# Reshaping a minibinder against the iron-binding protein IscA

The target is the Fe-S cluster assembly iron-binding protein IscA from Actinomycetes: MLTLTQTAAAVIRDIEGRSDLPTGTGVRIAANADGGLDLELRPAPEAGDQVVDDAGAVLFLEADAAAMLDDKELDAAVDPAGSVRFAVTEQEQDGRPSDNGRPH

The starting design is an 88-residue minibinder: SSEKAMKLALLAKEAMSKLLNANEEEYERYKEELKKKGFRVSIKGGIFFLSYKGHLIAVPYDAKNKEEEEEVEERIYNAFLEVLKELQ

Folding the sequences together gives this model.
């Protein structure tokens, strides 16, 4: 299942909460023919979309995108001018002290 | 090269202006032209979305303020130039 960082969730809430958007608007993520992902705003999920709701950050995952994003984390960085970059990374799999960032 | 990166960043900047001023037929045509160059773009709800080689960018803007358009275009240029640095 896709998880969101606190920053990504906050940014998505801000995007979806803009006053000119219908209630229920979410960011839809779809697989593209180049092997990547596309984002767009949609007023509702399409049939077959997986819906992710992280405290009001609503994503609609097209089936192929949902498969690509399984066990992934969506992160975002916001620059001082307000532009957003999203990144997909691997999730942490357990709560033990981790050696992933520091080898023994 | 940096020259190629700047040309691609200029294309991303110009895409916003083209799409904002396009009628529905032109909008789909411009999106398809950009897609052939690896750019997947959409504009909705005061957000310019861009996908390029696995990088995802969103640039919010005030759709009611036309005087802001040049500032938003510069933000798109700079954001995409940062993406191109990471692809190098």
């Amino acid at each position: 299942m896709l998880t969101l960082t606190q920053t990504a969730a906050a940014v998505i809430r801000d995007i979806e909460g803009r006053s000119d958007l219908p209630t229920g608007t979410g960011v839809r993520i779809a697989a593209n023919a180049d092997g990547g992902l596309d984002l767009e705003l949609r007023p509702a999920p399409e049939a077959g979309d997986q819906v992710v709701d992280d405290a009001g950050a609503v994503l609609f995952l097209e089936a192929d995108a949902a498969a690509m994003l399984d066990d992934k984390e969506l992160d975002a960085a916001v620059d001082p001018a307000g532009s957003v970059r999203f990144a997909v990374t691997e999730q942490e799999q357990d709560g033990r002290p981790s050696d992933n960032g520091r080898p023994h | 090269s940096s020259e190629k990166a700047m040309k691609l960043a200029l294309l991303a900047k110009e895409a916003m202006s083209k799409l904002l001023n396009a009628n529905e037929e032109e909008y789909e045509r411009y999106k398809e032209e950009l897609k052939k160059k690896g750019f997947r773009v959409s504009i909705k709800g005061g957000i310019f979305f861009l996908s390029y080689k696995g990088h995802l960018i969103a640039v919010p803007y005030d759709a009611k303020n036309k005087e802001e358009e040049e500032e938003v275009e510069e933000r798109i240029y700079n954001a995409f130039l940062e993406v191109l640095k990471e692809l190098q």

The site consists mainly of target strands, flanked by I15 on a helix and by R18 and D34 in loops. It offers hydrophobic side chains, including L37, L39, L41 and F86, interspersed with the charged D38, E40 and R85. The binder's third strand pairs with the target through backbone hydrogen bonds from L56 to target F86 and from A58 to target V84.

All structures and binding effects described here are computed, not measured in a laboratory. Each variant is made from, and compared with, the parent sequence, meaning the best design up to that point. Replacements are always in the binder.

## 1. Y61P

Y61, in a binder loop, hydrogen-bonds through its backbone to target R18. With proline here, the binder is predicted to be far looser than the parent sequence. No reliable bound arrangement emerges. Proline restricts the backbone and may deny the loop the shape it needs to meet the arginine.

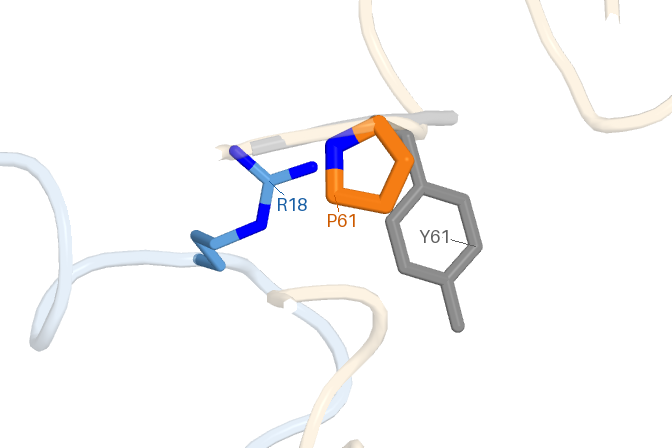
Y61P is shown near target R18, with the old side chain gray, the new one orange and the target blue. In every panel, a dashed line is a polar contact in that particular model; some don't hold up in repeat predictions, and the text doesn't count them.

## 2. K44L

The binder's loop residue K44 rests against target L41. The leucine variant is a much weaker predicted hit than the parent sequence, and its position on the target is uncertain. Leucine ought to suit a hydrophobic neighbor, so the original contact does not explain the loss.

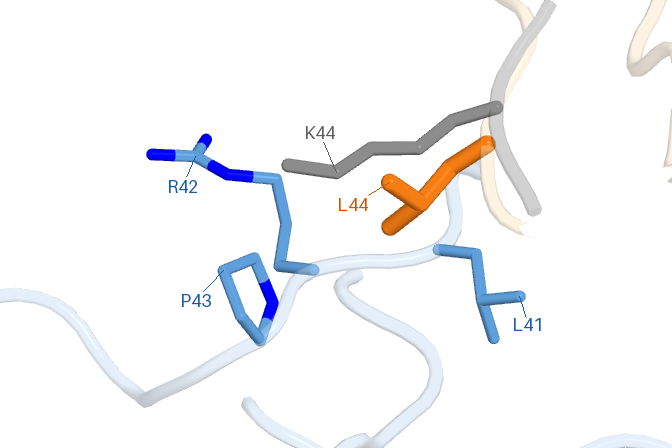
K44L appears beside target L41, R42 and P43.

## 3. S42H+H55Y

S42, on the binder's first strand, grazes target L39 and E40, while H55, on the third, grazes target R85. In silico, the double variant's affinity declines relative to the parent sequence.

H42 packs against target E40 and hydrogen-bonds to the backbone of target L41, while Y55 stays peripheral. Binder S51 gains a hydrogen bond to target D38, and binder D62 a salt bridge to target R18. However, binder F49 loses its packing against target E40, and binder Y61 its bond to R18. These losses may outweigh the gains, but neither replacement can be blamed alone.

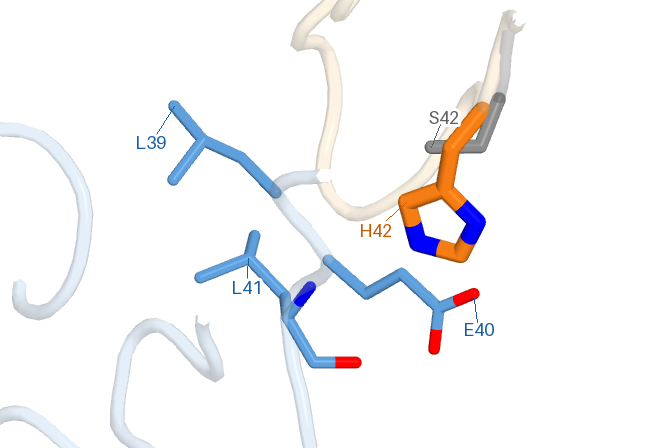
S42H is shown with target L39, E40 and L41.

## 4. F49Y

F49, on the binder's second strand, lies against target L39, E40 and L41. With tyrosine, predicted binding deteriorates sharply versus the parent sequence, and no dependable complex is found. The added hydroxyl may be costly to bury among the target's leucines.

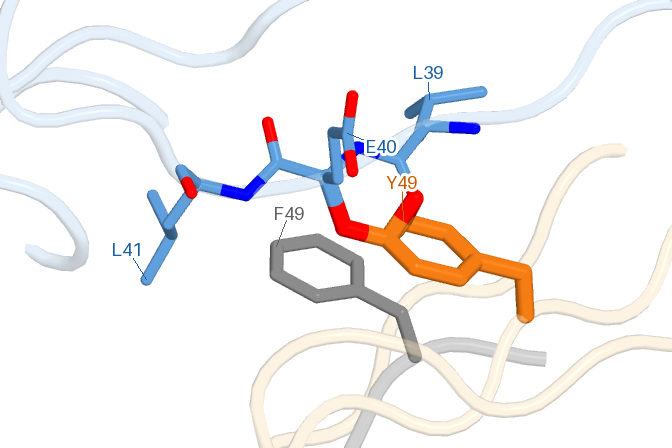
F49Y is drawn against target L39, E40 and L41.

## 5. P60F

P60, at the end of the binder's third strand, only brushes target R18, G82 and S83. The phenylalanine variant is expected to bind far more loosely than the parent sequence. It cannot be placed with confidence. The large ring may not fit, or the strand may depend on proline's rigidity.

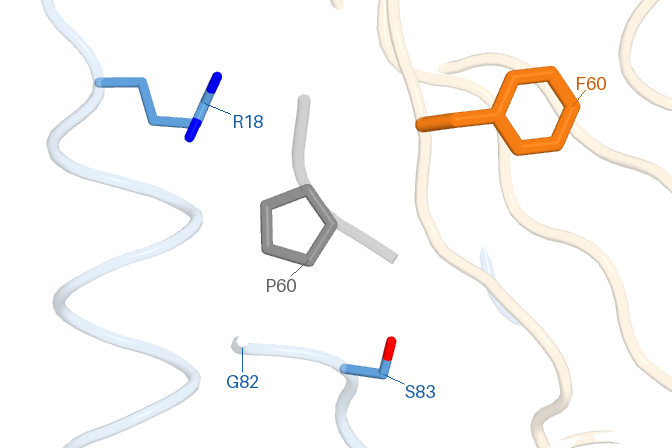
P60F is laid onto the earlier design's pose, near target R18, G82 and S83.

## 6. I57G

Binder I57 has little contact with target V84 and R85, but sits between the two residues that pair with the target's backbone. Glycine gives a far weaker computed hit than the parent sequence, with no well-defined binding mode. Its flexibility and lack of a side chain probably destabilize the pairing strand.

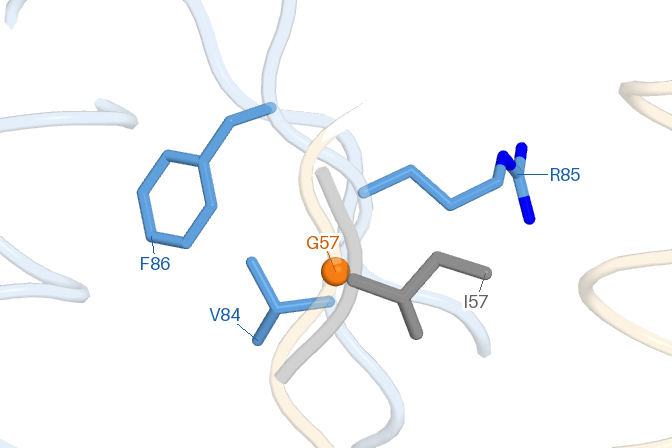
I57G is shown alongside target V84, R85 and F86.

## 7. P60S

Serine replaces P60, the proline lightly touching target R18, G82 and S83. Modelled affinity falls below that of the parent sequence. S60 hydrogen-bonds to target R18 and binder V59 packs against target S83, but binder Y61 loses its backbone bond to R18. Since both a small and a large replacement do harm, proline's control of the backbone plausibly matters.

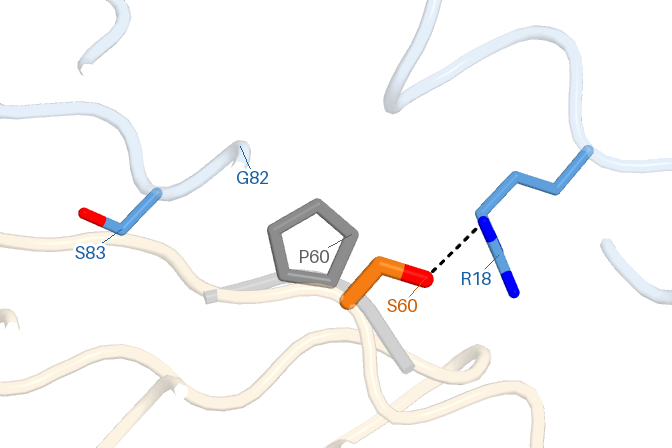
P60S appears with target R18, G82 and S83.

## 8. R40H

R40, on the binder's first strand, packs against target N32 and D38 and forms salt bridges with target D34 and D38. With histidine, predicted binding improves over the parent sequence, and R40H is carried forward.

H40 keeps the packing and exchanges the salt bridges for a hydrogen bond to D34. Exposed salt bridges often contribute little in water, and a compact ring may cost less to immobilize than a long arginine.

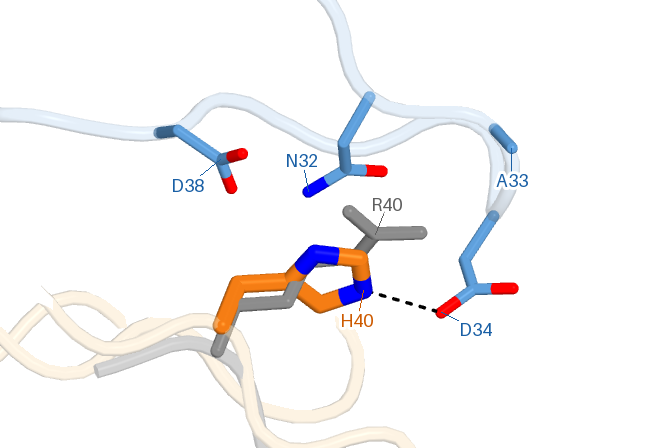
R40H is shown among target N32, A33, D34 and D38.

## 9. A79H

A79, in the binder's third helix, just reaches target S83. Histidine makes a weaker predicted hit than the parent sequence. Yet H79 packs against target S83 and V84 and hydrogen-bonds to target D79 and the V84 backbone. These added contacts do not explain the decline, although crowding or the burial of a polar ring might.

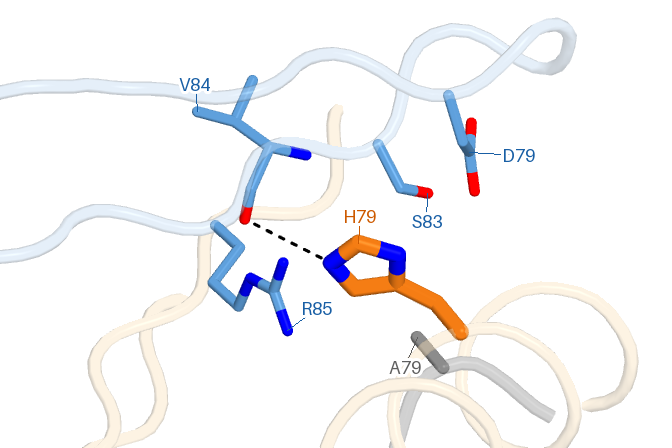
Binder A79H is drawn with target D79, S83, V84 and R85.

## 10. I47V

I47, on the binder's second strand, contacts target I15, R18 and L41. In silico, the valine variant's affinity improves over the parent sequence, so I47V joins R40H.

In this model V47 packs only against L41. Valine keeps the branched, hydrophobic character that suits a strand while being one carbon smaller. It may ease a tight fit, though the contacts alone do not account for the gain.

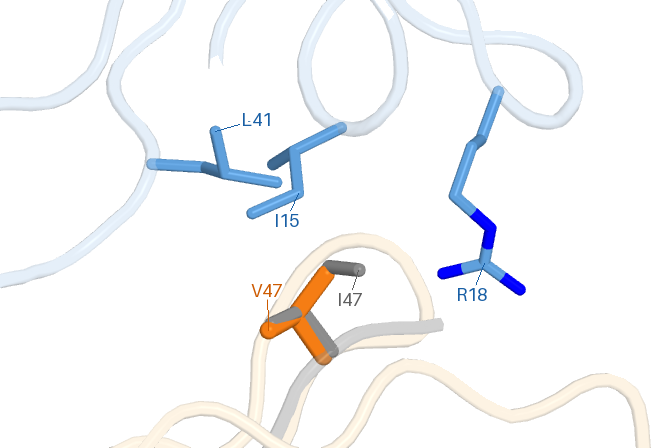
I47V is shown with target I15, R18 and L41.

## 11. D62F

The binder's loop residue D62 makes only glancing contact with target R18. With phenylalanine, computed binding deteriorates versus the parent sequence. F62 packs against R18, but binder G46 loses its backbone hydrogen bond to that arginine. Packing seems a poor exchange for this bond and a nearby negative charge.

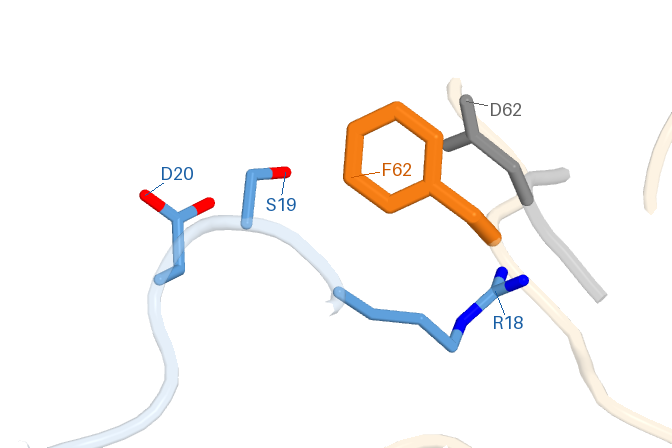
D62F appears near target R18, S19 and D20.

## 12. H40R+A79G

Binder H40 packs against target N32 and D38 and hydrogen-bonds to target D34, while binder A79 skims target S83. The double variant is predicted to be much looser than the parent sequence.

R40 recovers its salt bridges to D34 and D38, G79 scarcely meets target D79, and binder K44 regains contact with target L41. Variant 8 suggests that restoring arginine accounts for part of the loss. Glycine may also weaken the helix, but it is not tested alone.

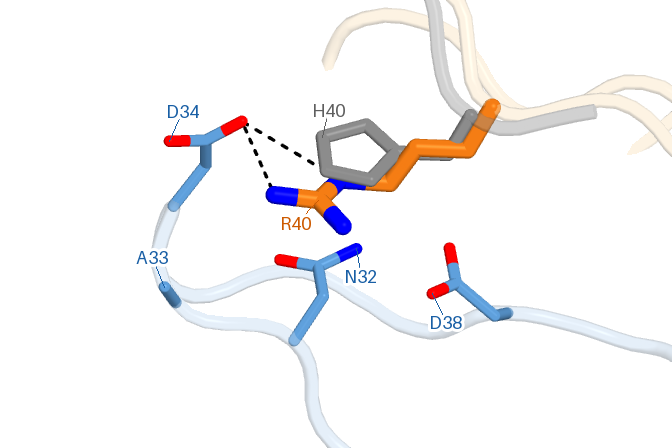
H40R is shown among target N32, A33, D34 and D38.

## 13. K35G+I57L

K35, in the binder's second helix, grazes target D34, and I57, in the pairing strand, grazes target V84 and R85. This variant is a stronger predicted hit than the parent sequence, and both replacements are kept alongside R40H+I47V.

Both new residues remain marginal to the interface. Elsewhere, binder K31 gains a salt bridge to target E40, binder L56 loses its packing against target L37, and binder R75 loses its hydrogen bond to the backbone of target A81. A small shift in how the binder sits could underlie the gain, which cannot be assigned to either replacement.

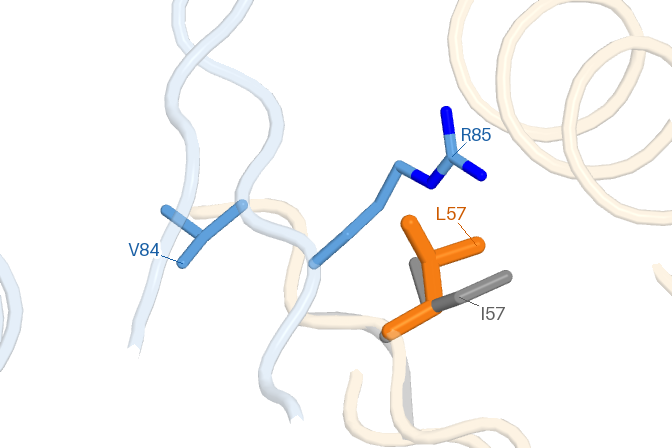
I57L is drawn beside target V84 and R85.

## 14. F49Y

Binder F49 now packs against target V27, L39 and E40, and tyrosine is tried in this setting. Computed affinity declines steeply relative to the parent sequence, again without a trustworthy bound structure. The same result in two backgrounds supports the inference that this patch tolerates a hydroxyl poorly.

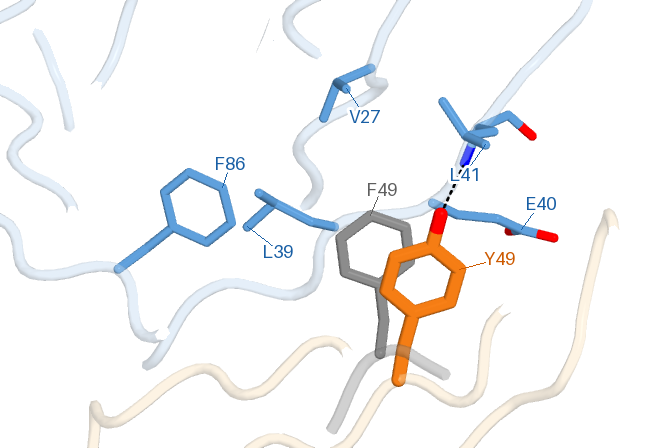
F49Y is shown with target V27, L39, E40, L41 and F86.

## 15. Y61P

The backbone of binder Y61 still hydrogen-bonds to target R18. With proline, modelled binding deteriorates greatly versus the parent sequence, and the binder has no clear placement. The replacements adopted since variant 1 apparently leave this loop just as sensitive, whether to backbone restriction or to losing the tyrosine ring.

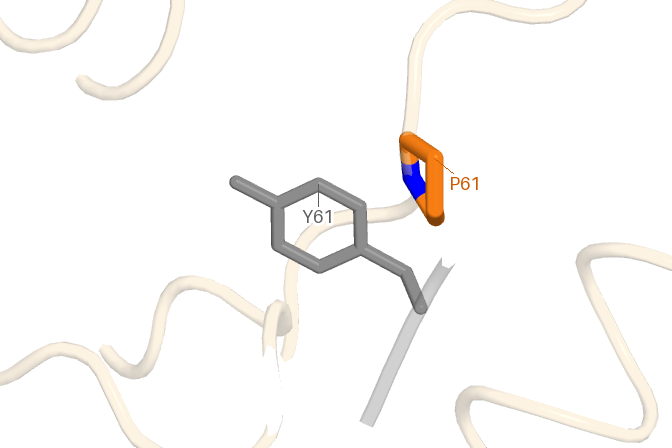
Y61P is laid onto the earlier design's pose, with no target residue close enough to be drawn.

## 16. F49L

Leucine replaces the F49 ring that lies against target V27, L39 and E40. The binder is expected to be looser than the parent sequence.

L49 retains L39 and E40 but no longer reaches V27. Binder K44 gains packing against target L41 and binder G45 a backbone hydrogen bond to target R18, without making up the difference. Leucine probably does less harm than tyrosine because it is wholly nonpolar, yet fills the space less well than phenylalanine.

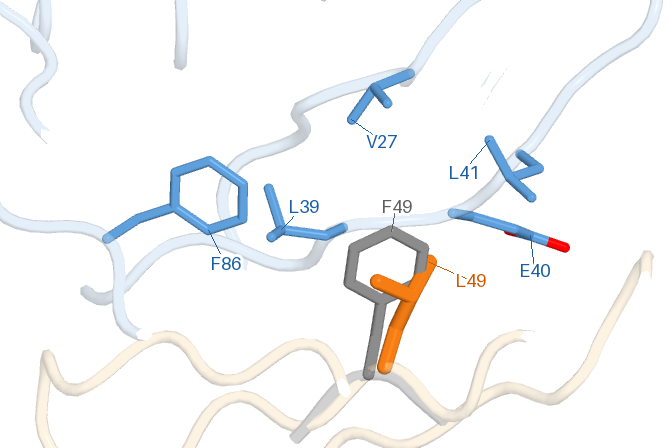
F49L appears with target V27, L39, E40, L41 and F86.

## 17. L56M

L56, on the binder's third strand, packs against target L39 and F86 and pairs with the F86 backbone. Methionine gives a predicted hit comparable to the parent sequence, which is retained. M56 makes the same contacts, suggesting that either hydrophobic side chain can serve here.

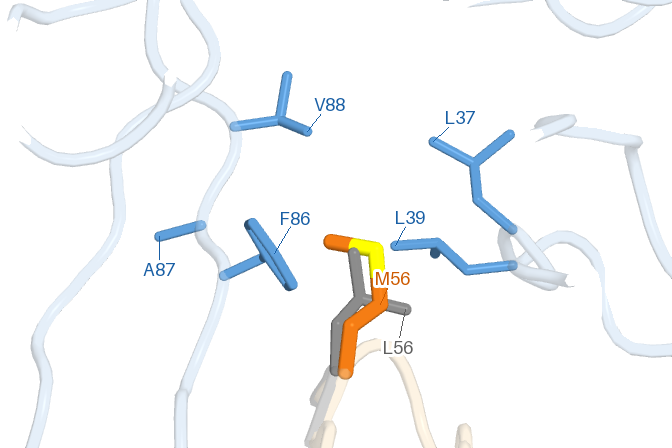
L56M is shown with target L37, L39, F86, A87 and V88.

## The resulting design

The best design overall carries K35G+R40H+I47V+I57L: SSEKAMKLALLAKEAMSKLLNANEEEYERYKEELGKKGFHVSIKGGVFFLSYKGHLLAVPYDAKNKEEEEEVEERIYNAFLEVLKELQ

It is predicted to bind far better than the starting design, and its interface is modelled with confidence.

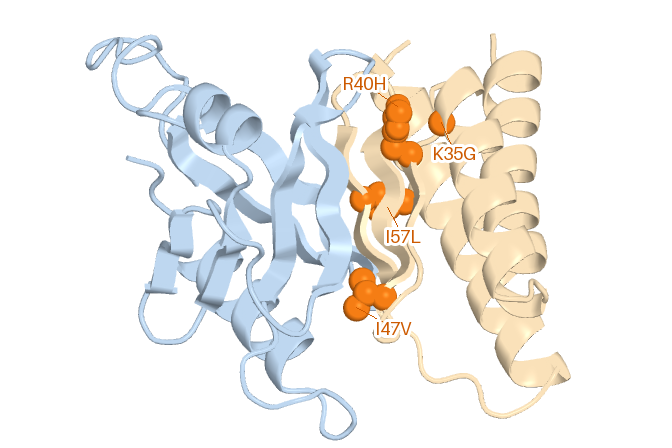
The whole final complex is shown with the target pale blue, the binder pale orange and the side chains that differ from the start as orange spheres.

## What IscA asks of a binder

The predictions favor a binder that pairs a strand with target V84 and F86 and covers the neighboring hydrophobic surface. Binder L56 and A58 supply the pairing. Position 56 accepts leucine or methionine, while position 57 suits leucine or isoleucine rather than glycine. On the second strand, phenylalanine at 49 is preferred to tyrosine or leucine against target V27, L39 and E40. Valine is preferred to isoleucine at 47, where it meets target I15 and L41 in the final model.

Polar contacts surround this center. Histidine is favored over arginine at binder position 40, facing target N32, D34 and D38. The final model also has salt bridges from binder K31 to target E40 and from binder E86 to target R85, and a hydrogen bond from binder S51 to the backbone of target L37, although no variant replaces these residues.

Near target R18, the predictions favor preserving the backbone hydrogen bonds from binder G46 and Y61, and keeping binder P60 and D62. They argue against proline at 61, leucine for the lysine at 44, and histidine for the alanine at 79. Adding contacts is not enough on this surface: the modelled preference is for side chains that fit closely and leave the binder's strands and loops undisturbed.